# Substitutions in a minibinder against a RelE/ParE family toxin

The target is a type II toxin-antitoxin system RelE/ParE family toxin from unclassified Candidatus Naiadarchaeales.

Target sequence: MYSIEYKDKAVRFLETLDKETAGRIYDKLESLSNNPFPRGSIKIRGSENQHRLRVGKYRALYEIFKEKSLIAIIKIDTREGFYDNM

Starting minibinder: GEEEEDEKLDKAIEKFIKKYNIPEKLANKIYGYYAYKMDGEDKEKIEEYREKVKKGLKENGLEHLIYLFEEEQ

Predicted complex (target, then binder):
Amino acid sequence: MYSIEYKDKAVRFLETLDKETAGRIYDKLESLSNNPFPRGSIKIRGSENQHRLRVGKYRALYEIFKEKSLIAIIKIDTREGFYDNM
Amino acid sequence: GEEEEDEKLDKAIEKFIKKYNIPEKLANKIYGYYAYKMDGEDKEKIEEYREKVKKGLKENGLEHLIYLFEEEQ
């Protein structure tokens, strides 16, 4: 079971969304605690521990630190914004 | 590039899930299988998820698709 940590970029993006949309994304990200690889998750090629999760038209970048039982939510963006800022 | 490859894999898996009306529980296992398989380092987890996917396919009347998840020779 993983602890979930949200970085400032991820929090700020959630704050730009309406409550229903932010809540849906938040609920999906919280589910990573029990399943780090749910439907819509893809490992980022060439990374040690980075993955992205699809939630509707949004993408969330997260890192898995197995030794710490920690998942860090690094950023959340629209599909296009996610890849433009990589 | 990288966006195209990530989205292509996700889309392919999602297309498979929708085509065969795969329930959410099994869909999660299929994504878990590909996550471990692409990482490649934990062979026990790859095999564990392969077996979970095959069992889920059988339970859902999709045994004819099990060959897609057989270990490569």

All structures and binding effects described here come from computation, not from measurement.

## Helix 2 and the target's F37 to K43 stretch

The first mutant is D39I, in the binder's second helix, and computed binding goes up. The aspartate lies against target K43 without forming a salt bridge. Isoleucine keeps that contact and also reaches target F37 and H51, while binder M38 settles against K43. Meanwhile, binder D10 stops packing against target R54, and binder Y31 loses its hydrogen bond to the same arginine.

A branched hydrocarbon probably suits these rings and the lysine's carbon stem better than a carboxylate does. D39I is carried forward in the best design so far.

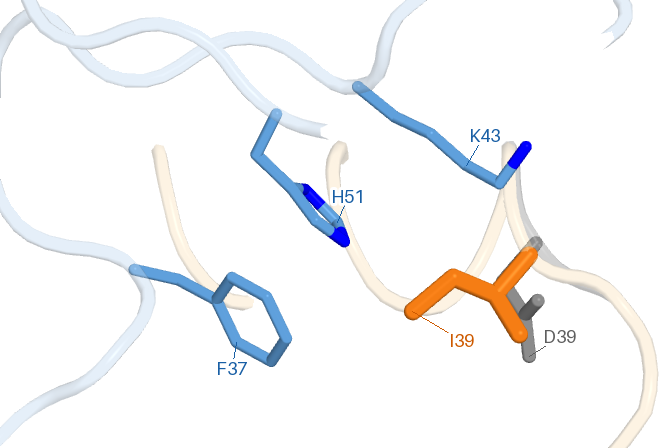
Binder substitution D39I, with the old side chain in gray, the new one in orange, and target F37, K43 and H51 in blue. Each close-up shows one of several predicted models, with close polar atoms joined by dashes; some don't hold up in repeat predictions, and the text doesn't count them.

Y31L, on the same helix, is far inferior by the score. The tyrosine lies across target P38, R39 and G40, and with leucine there the complex has no reliable predicted arrangement. Proline and glycine offer a surface that a flat ring can cover closely, which a shorter, branched side chain may be unable to do.

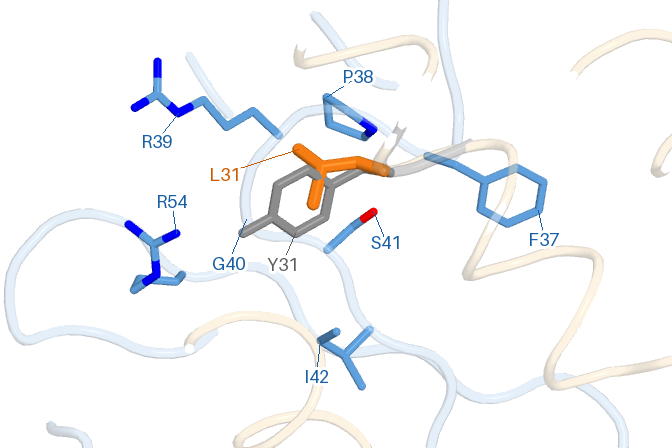
Y31L overlaid on the earlier design's pose, with target residues F37 through I42 and R54.

## Contacts near target I42, R45 and M86

With L9Y, in the binder's first helix, computed binding goes down. Leucine and tyrosine both rest against target I42, so the larger ring finds no new partner, and binder E5 no longer packs against target R45. The compact leucine may simply be a better fit beside an isoleucine.

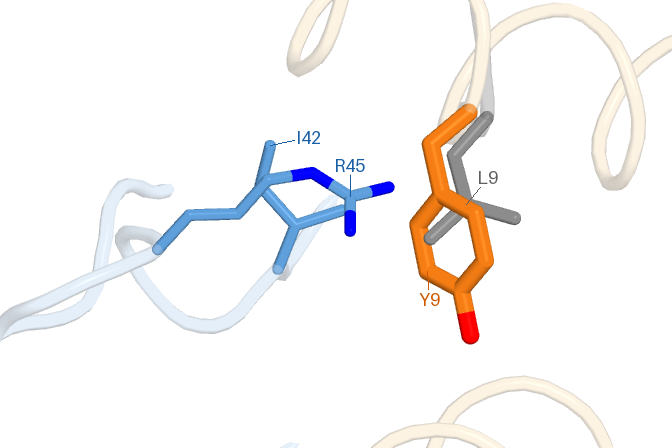
L9Y beside target I42 and R45.

E2D leaves the score about level. Near the start of helix 1, the glutamate only grazes target R45 and M86, and the shorter aspartate has no consistent contact with the target. There seems to be little to lose here, and the best design so far keeps E2.

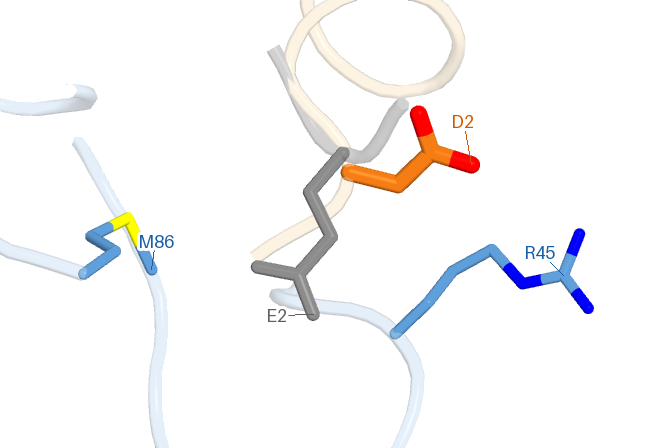
E2D with target R45 and M86.

## Around target F37 and R39

Y31F sends computed binding sharply down. Phenylalanine covers the same target residues as tyrosine, P38, R39 and G40, so the contacts do not explain the drop. Both replacements at this position lack the hydroxyl, which suggests that it matters, although its hydrogen bond to target R54 is already absent from the best design so far. A ring alone appears insufficient.

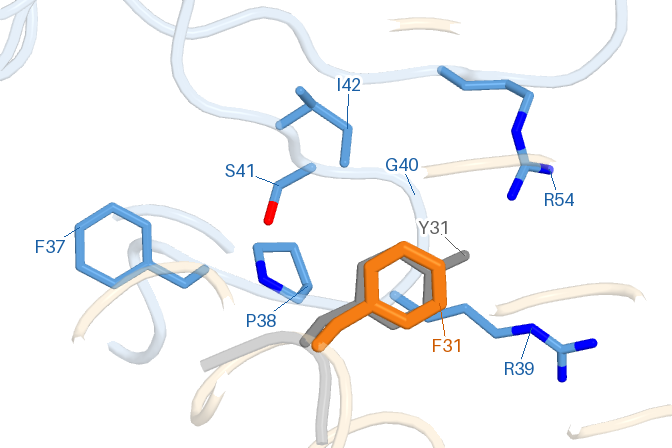
Y31F against target residues F37 through I42 and R54.

The mutant I17D is inferior by a wide margin in the score. This helix 1 isoleucine only brushes target R39, and although an aspartate near an arginine might look attractive, no convincing bound structure emerges. One possibility is that I17 helps hold the binder's own helices together, a job for which a short, charged side chain is poorly suited.

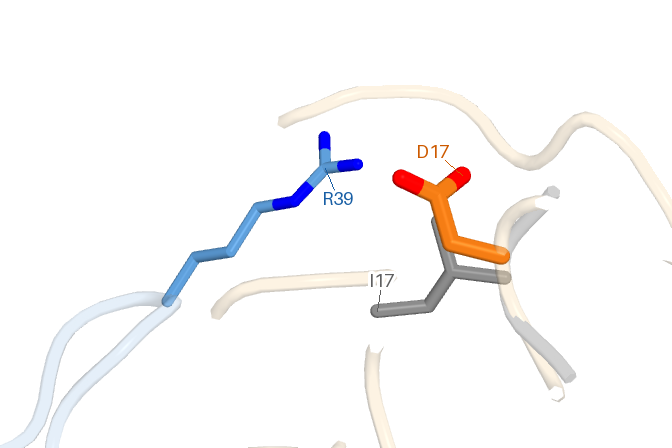
I17D placed on the earlier design's pose, near target R39.

Computed binding falls with Y36A. The helix 2 tyrosine rests against target F37, whereas alanine makes no lasting contact with the target. Binder E5 also loses its packing against target R45. The likeliest cost is the missing ring-to-ring contact, which leaves part of the phenylalanine uncovered.

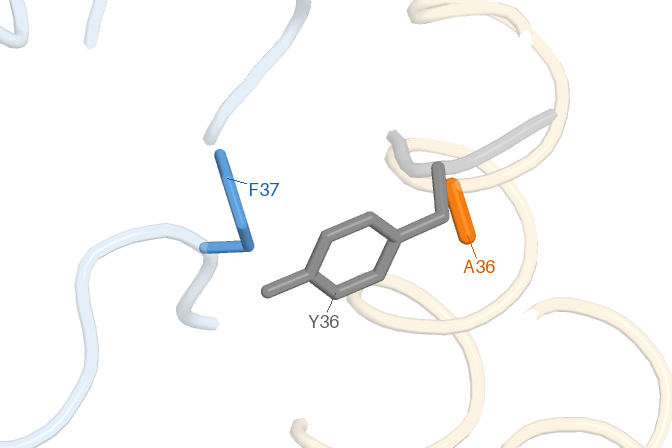
Y36A next to target F37.

## Helix 1, target I42 and the arginines

D6I is superior by the score. Both the old aspartate and the new isoleucine sit against target I42, so the partner stays the same while the chemistry changes. Pressing a carboxylate against a hydrocarbon costs it some of its surrounding water, and isoleucine presumably avoids that penalty while offering a matching nonpolar surface.

The gain comes even though binder E5 gives up both its packing and its salt bridge with target R45, suggesting that this pairing is dispensable. The best design so far now carries D6I + D39I.

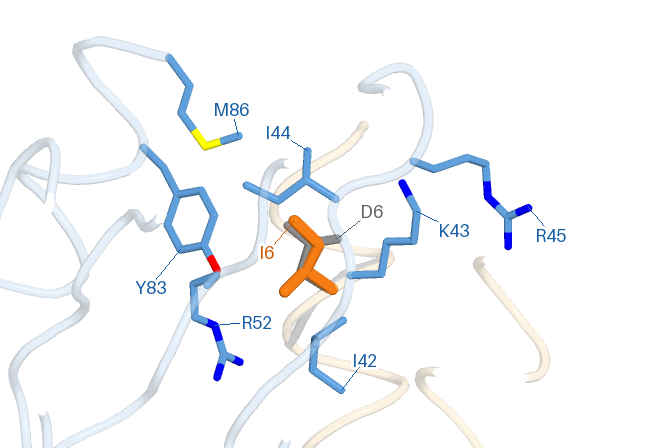
D6I with target I42, K43, I44, R45, R52, Y83 and M86.

For E14W, computed binding drops steeply. This helix 1 glutamate forms salt bridges with target R39 and R54 and also lies along R54. With tryptophan, the binder's placement on the target becomes uncertain. An indole can stack on an arginine, but it cannot supply the negative charge that this spot appears to need.

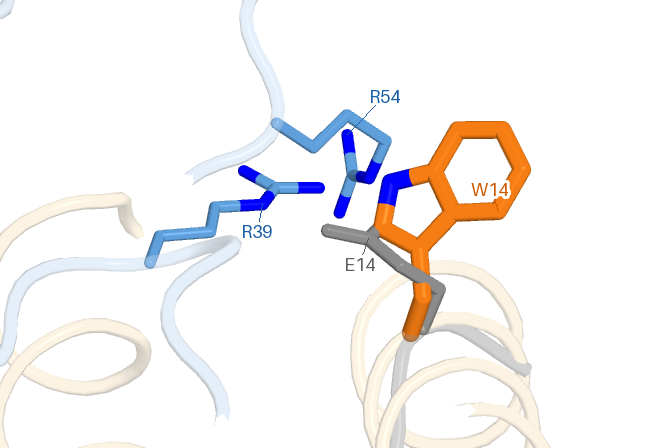
E14W superimposed on the earlier design's pose, with target R39 and R54.

E7F also proves far inferior by the score. Two turns earlier on the helix, E7 makes salt bridges with target R52, R59 and R79, packs against R79 and Y83, and hydrogen bonds to Y83. Phenylalanine retains only the packing against R79.

Elsewhere, binder E2 comes up against target I44 and R45, and binder I6 reaches I44, while binder D10 loses its packing on target R52. The added contacts apparently cannot make up for removing an acid from a cluster of positive charges.

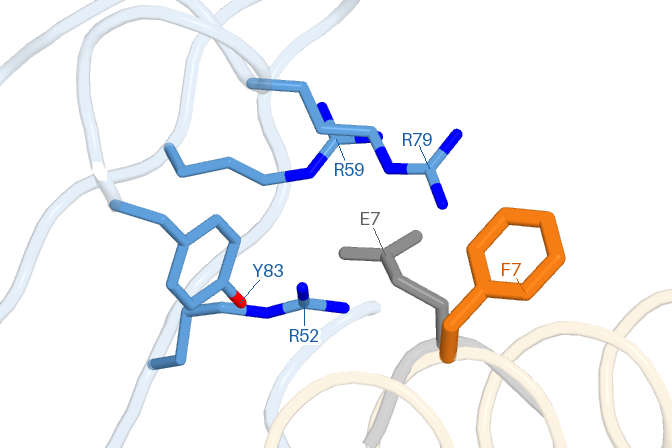
E7F among target R52, R59, R79 and Y83.

## Near target K66, F37 and M86

Computed binding holds roughly steady with D42S. The aspartate, in the binder loop after helix 2, forms a salt bridge with target K66, and serine has no regular partner on the target. An ion pair on a loop may be worth little if water can satisfy both charges nearly as well. The best design so far retains D42.

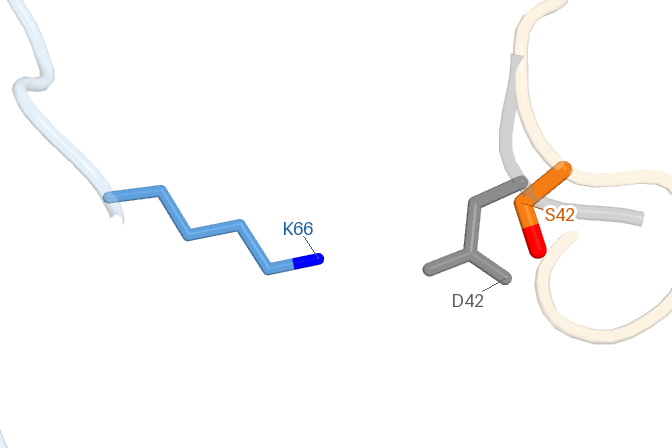
D42S with target K66.

A35D brings a large fall in computed binding. The helix 2 alanine tucks its methyl group against target F37, and the aspartate mutant yields no dependable model of the complex. The substitution adds both bulk and charge beside a nonpolar ring, and either could be responsible.

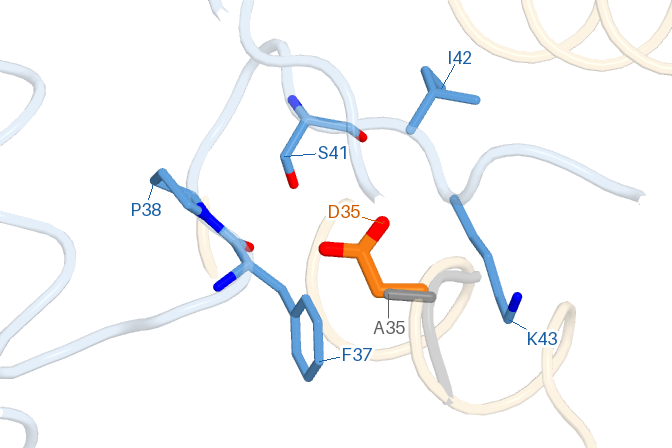
A35D laid onto the earlier design's pose, with target F37, P38, S41, I42 and K43.

By the score, E2M is essentially tied with the best design so far. The glutamate now rests against target M86, and methionine keeps that contact while extending to target I44. Binder E5 also recovers its packing and salt bridge with target R45. As with aspartate here, the contacts shift to little effect, perhaps because the tip of the helix is mobile. The substitution is not kept.

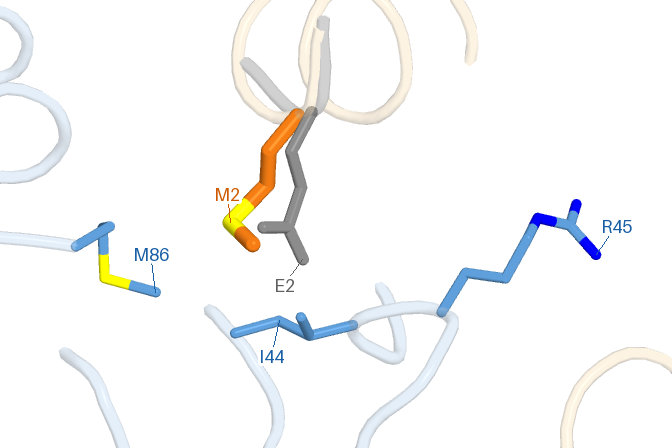
E2M near target I44, R45 and M86.

With K45Y, in the binder's third helix, computed binding goes down a long way. The lysine has no persistent contact with the target, the tyrosine only skims target K66, and binder E5 regains its salt bridge to target R45. These changes do not account for the loss, which might instead arise within the binder's own structure.

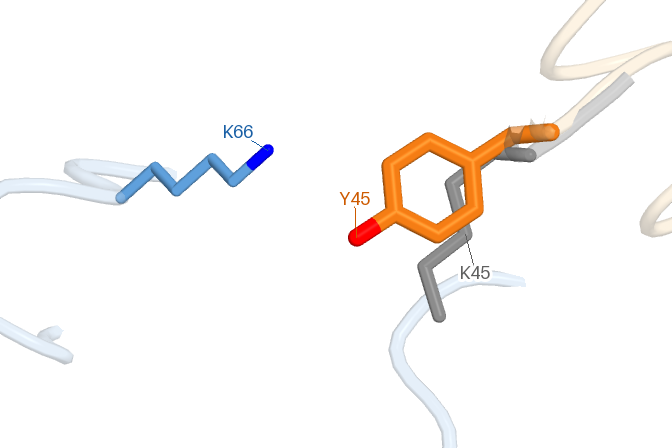
K45Y near target K66.

G32P comes out far inferior by the score. The glycine makes only glancing contact with target F37, and the proline mutant cannot be placed on the target with confidence. Proline lacks the backbone NH that a helix needs for hydrogen bonding. It probably distorts helix 2 just where that helix presents Y31, A35 and Y36 to the target.

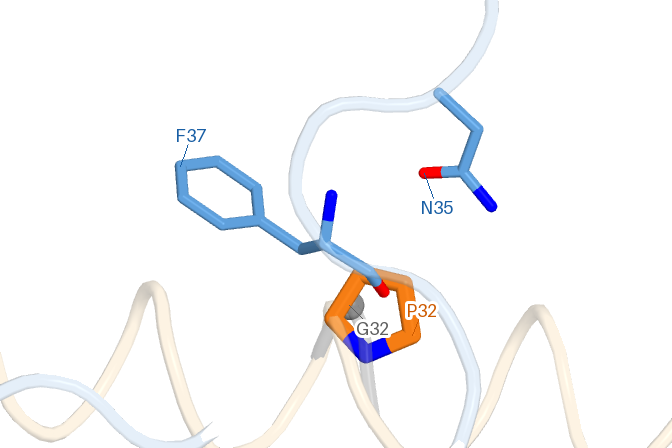
G32P shown on the earlier design's pose, with target N35 and F37.

## The glutamates facing the target's arginines

E7Q takes computed binding far down. Glutamine has nearly the shape of glutamate and can still form hydrogen bonds, but it cannot reproduce the salt bridges to target R52, R59 and R79, and no trustworthy bound arrangement is found. Since both a ring and a similarly sized amide lose heavily here, negative charge is the likely requirement.

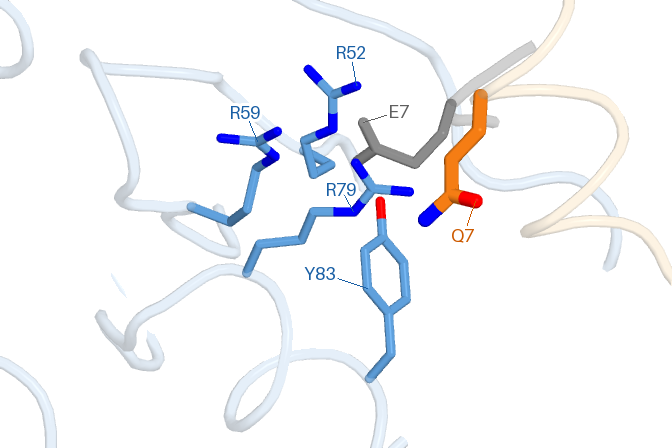
E7Q overlaid on the earlier design's pose, with target R52, R59, R79 and Y83.

By the score, E14Q is much inferior to the best design so far. Glutamine still lies along target R54 and hydrogen bonds to it, but the glutamate's salt bridges to target R39 and R54 are gone. Read alongside E14W, this points to charge as the important property, because even a side chain that fits the site cannot stand in for the acid.

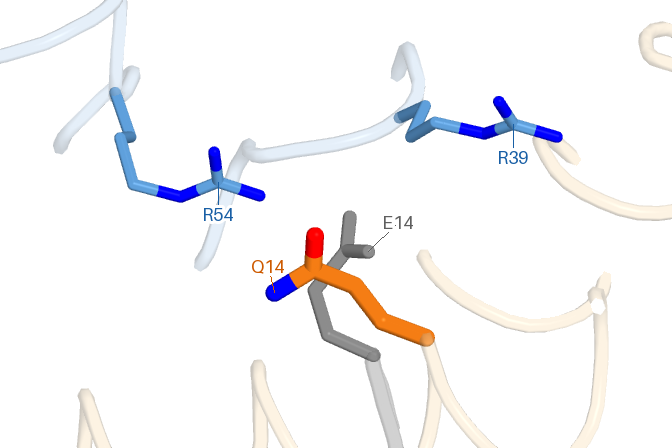
E14Q beside target R39 and R54.

## The whole interface

The best design overall is D6I + D39I. It is far superior to the starting minibinder by the score, and its interface is predicted with confidence.

Final sequence: GEEEEIEKLDKAIEKFIKKYNIPEKLANKIYGYYAYKMIGEDKEKIEEYREKVKKGLKENGLEHLIYLFEEEQ

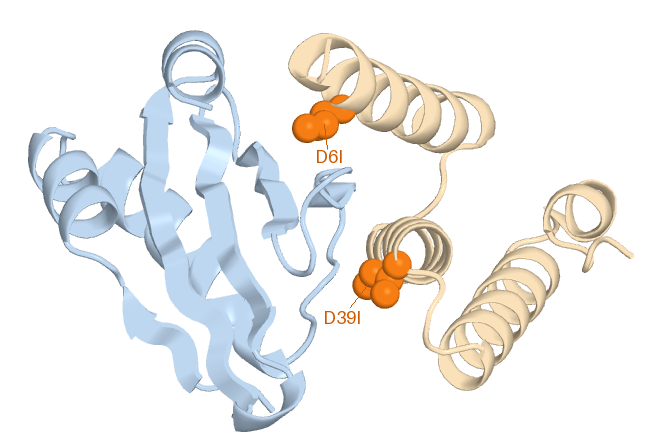
The final complex, with the target in pale blue, the binder in pale orange, and the substituted side chains I6 and I39 as orange spheres.

The predictions favor a binder that meets the target's arginines with acids and its nonpolar patches with hydrophobic side chains. On helix 1, keep glutamate at position 7, facing target R52, R59 and R79, and at position 14, facing target R39 and R54. Binder E3, D10 and E24 also form salt bridges with arginines in this group, though their individual importance is untested.

Against target I42, the predictions prefer isoleucine to aspartate at binder position 6 and leucine to tyrosine at position 9. Around target F37, they favor a small alanine at binder position 35, a tyrosine ring at 36 and an isoleucine at 39 that also reaches target K43 and H51. Binder position 31, lying over target P38 through G40, calls for tyrosine, with even phenylalanine a poor replacement.

The changes to avoid are neutralizing E7 or E14, putting an acid at binder position 17 or 35, placing proline within helix 2, and introducing tyrosine at binder position 45. Residues that hardly meet the target can still matter greatly to computed binding. Binder positions 2 and 42 look more forgiving, and contacts with target R45, K66 and M86 appear to add little.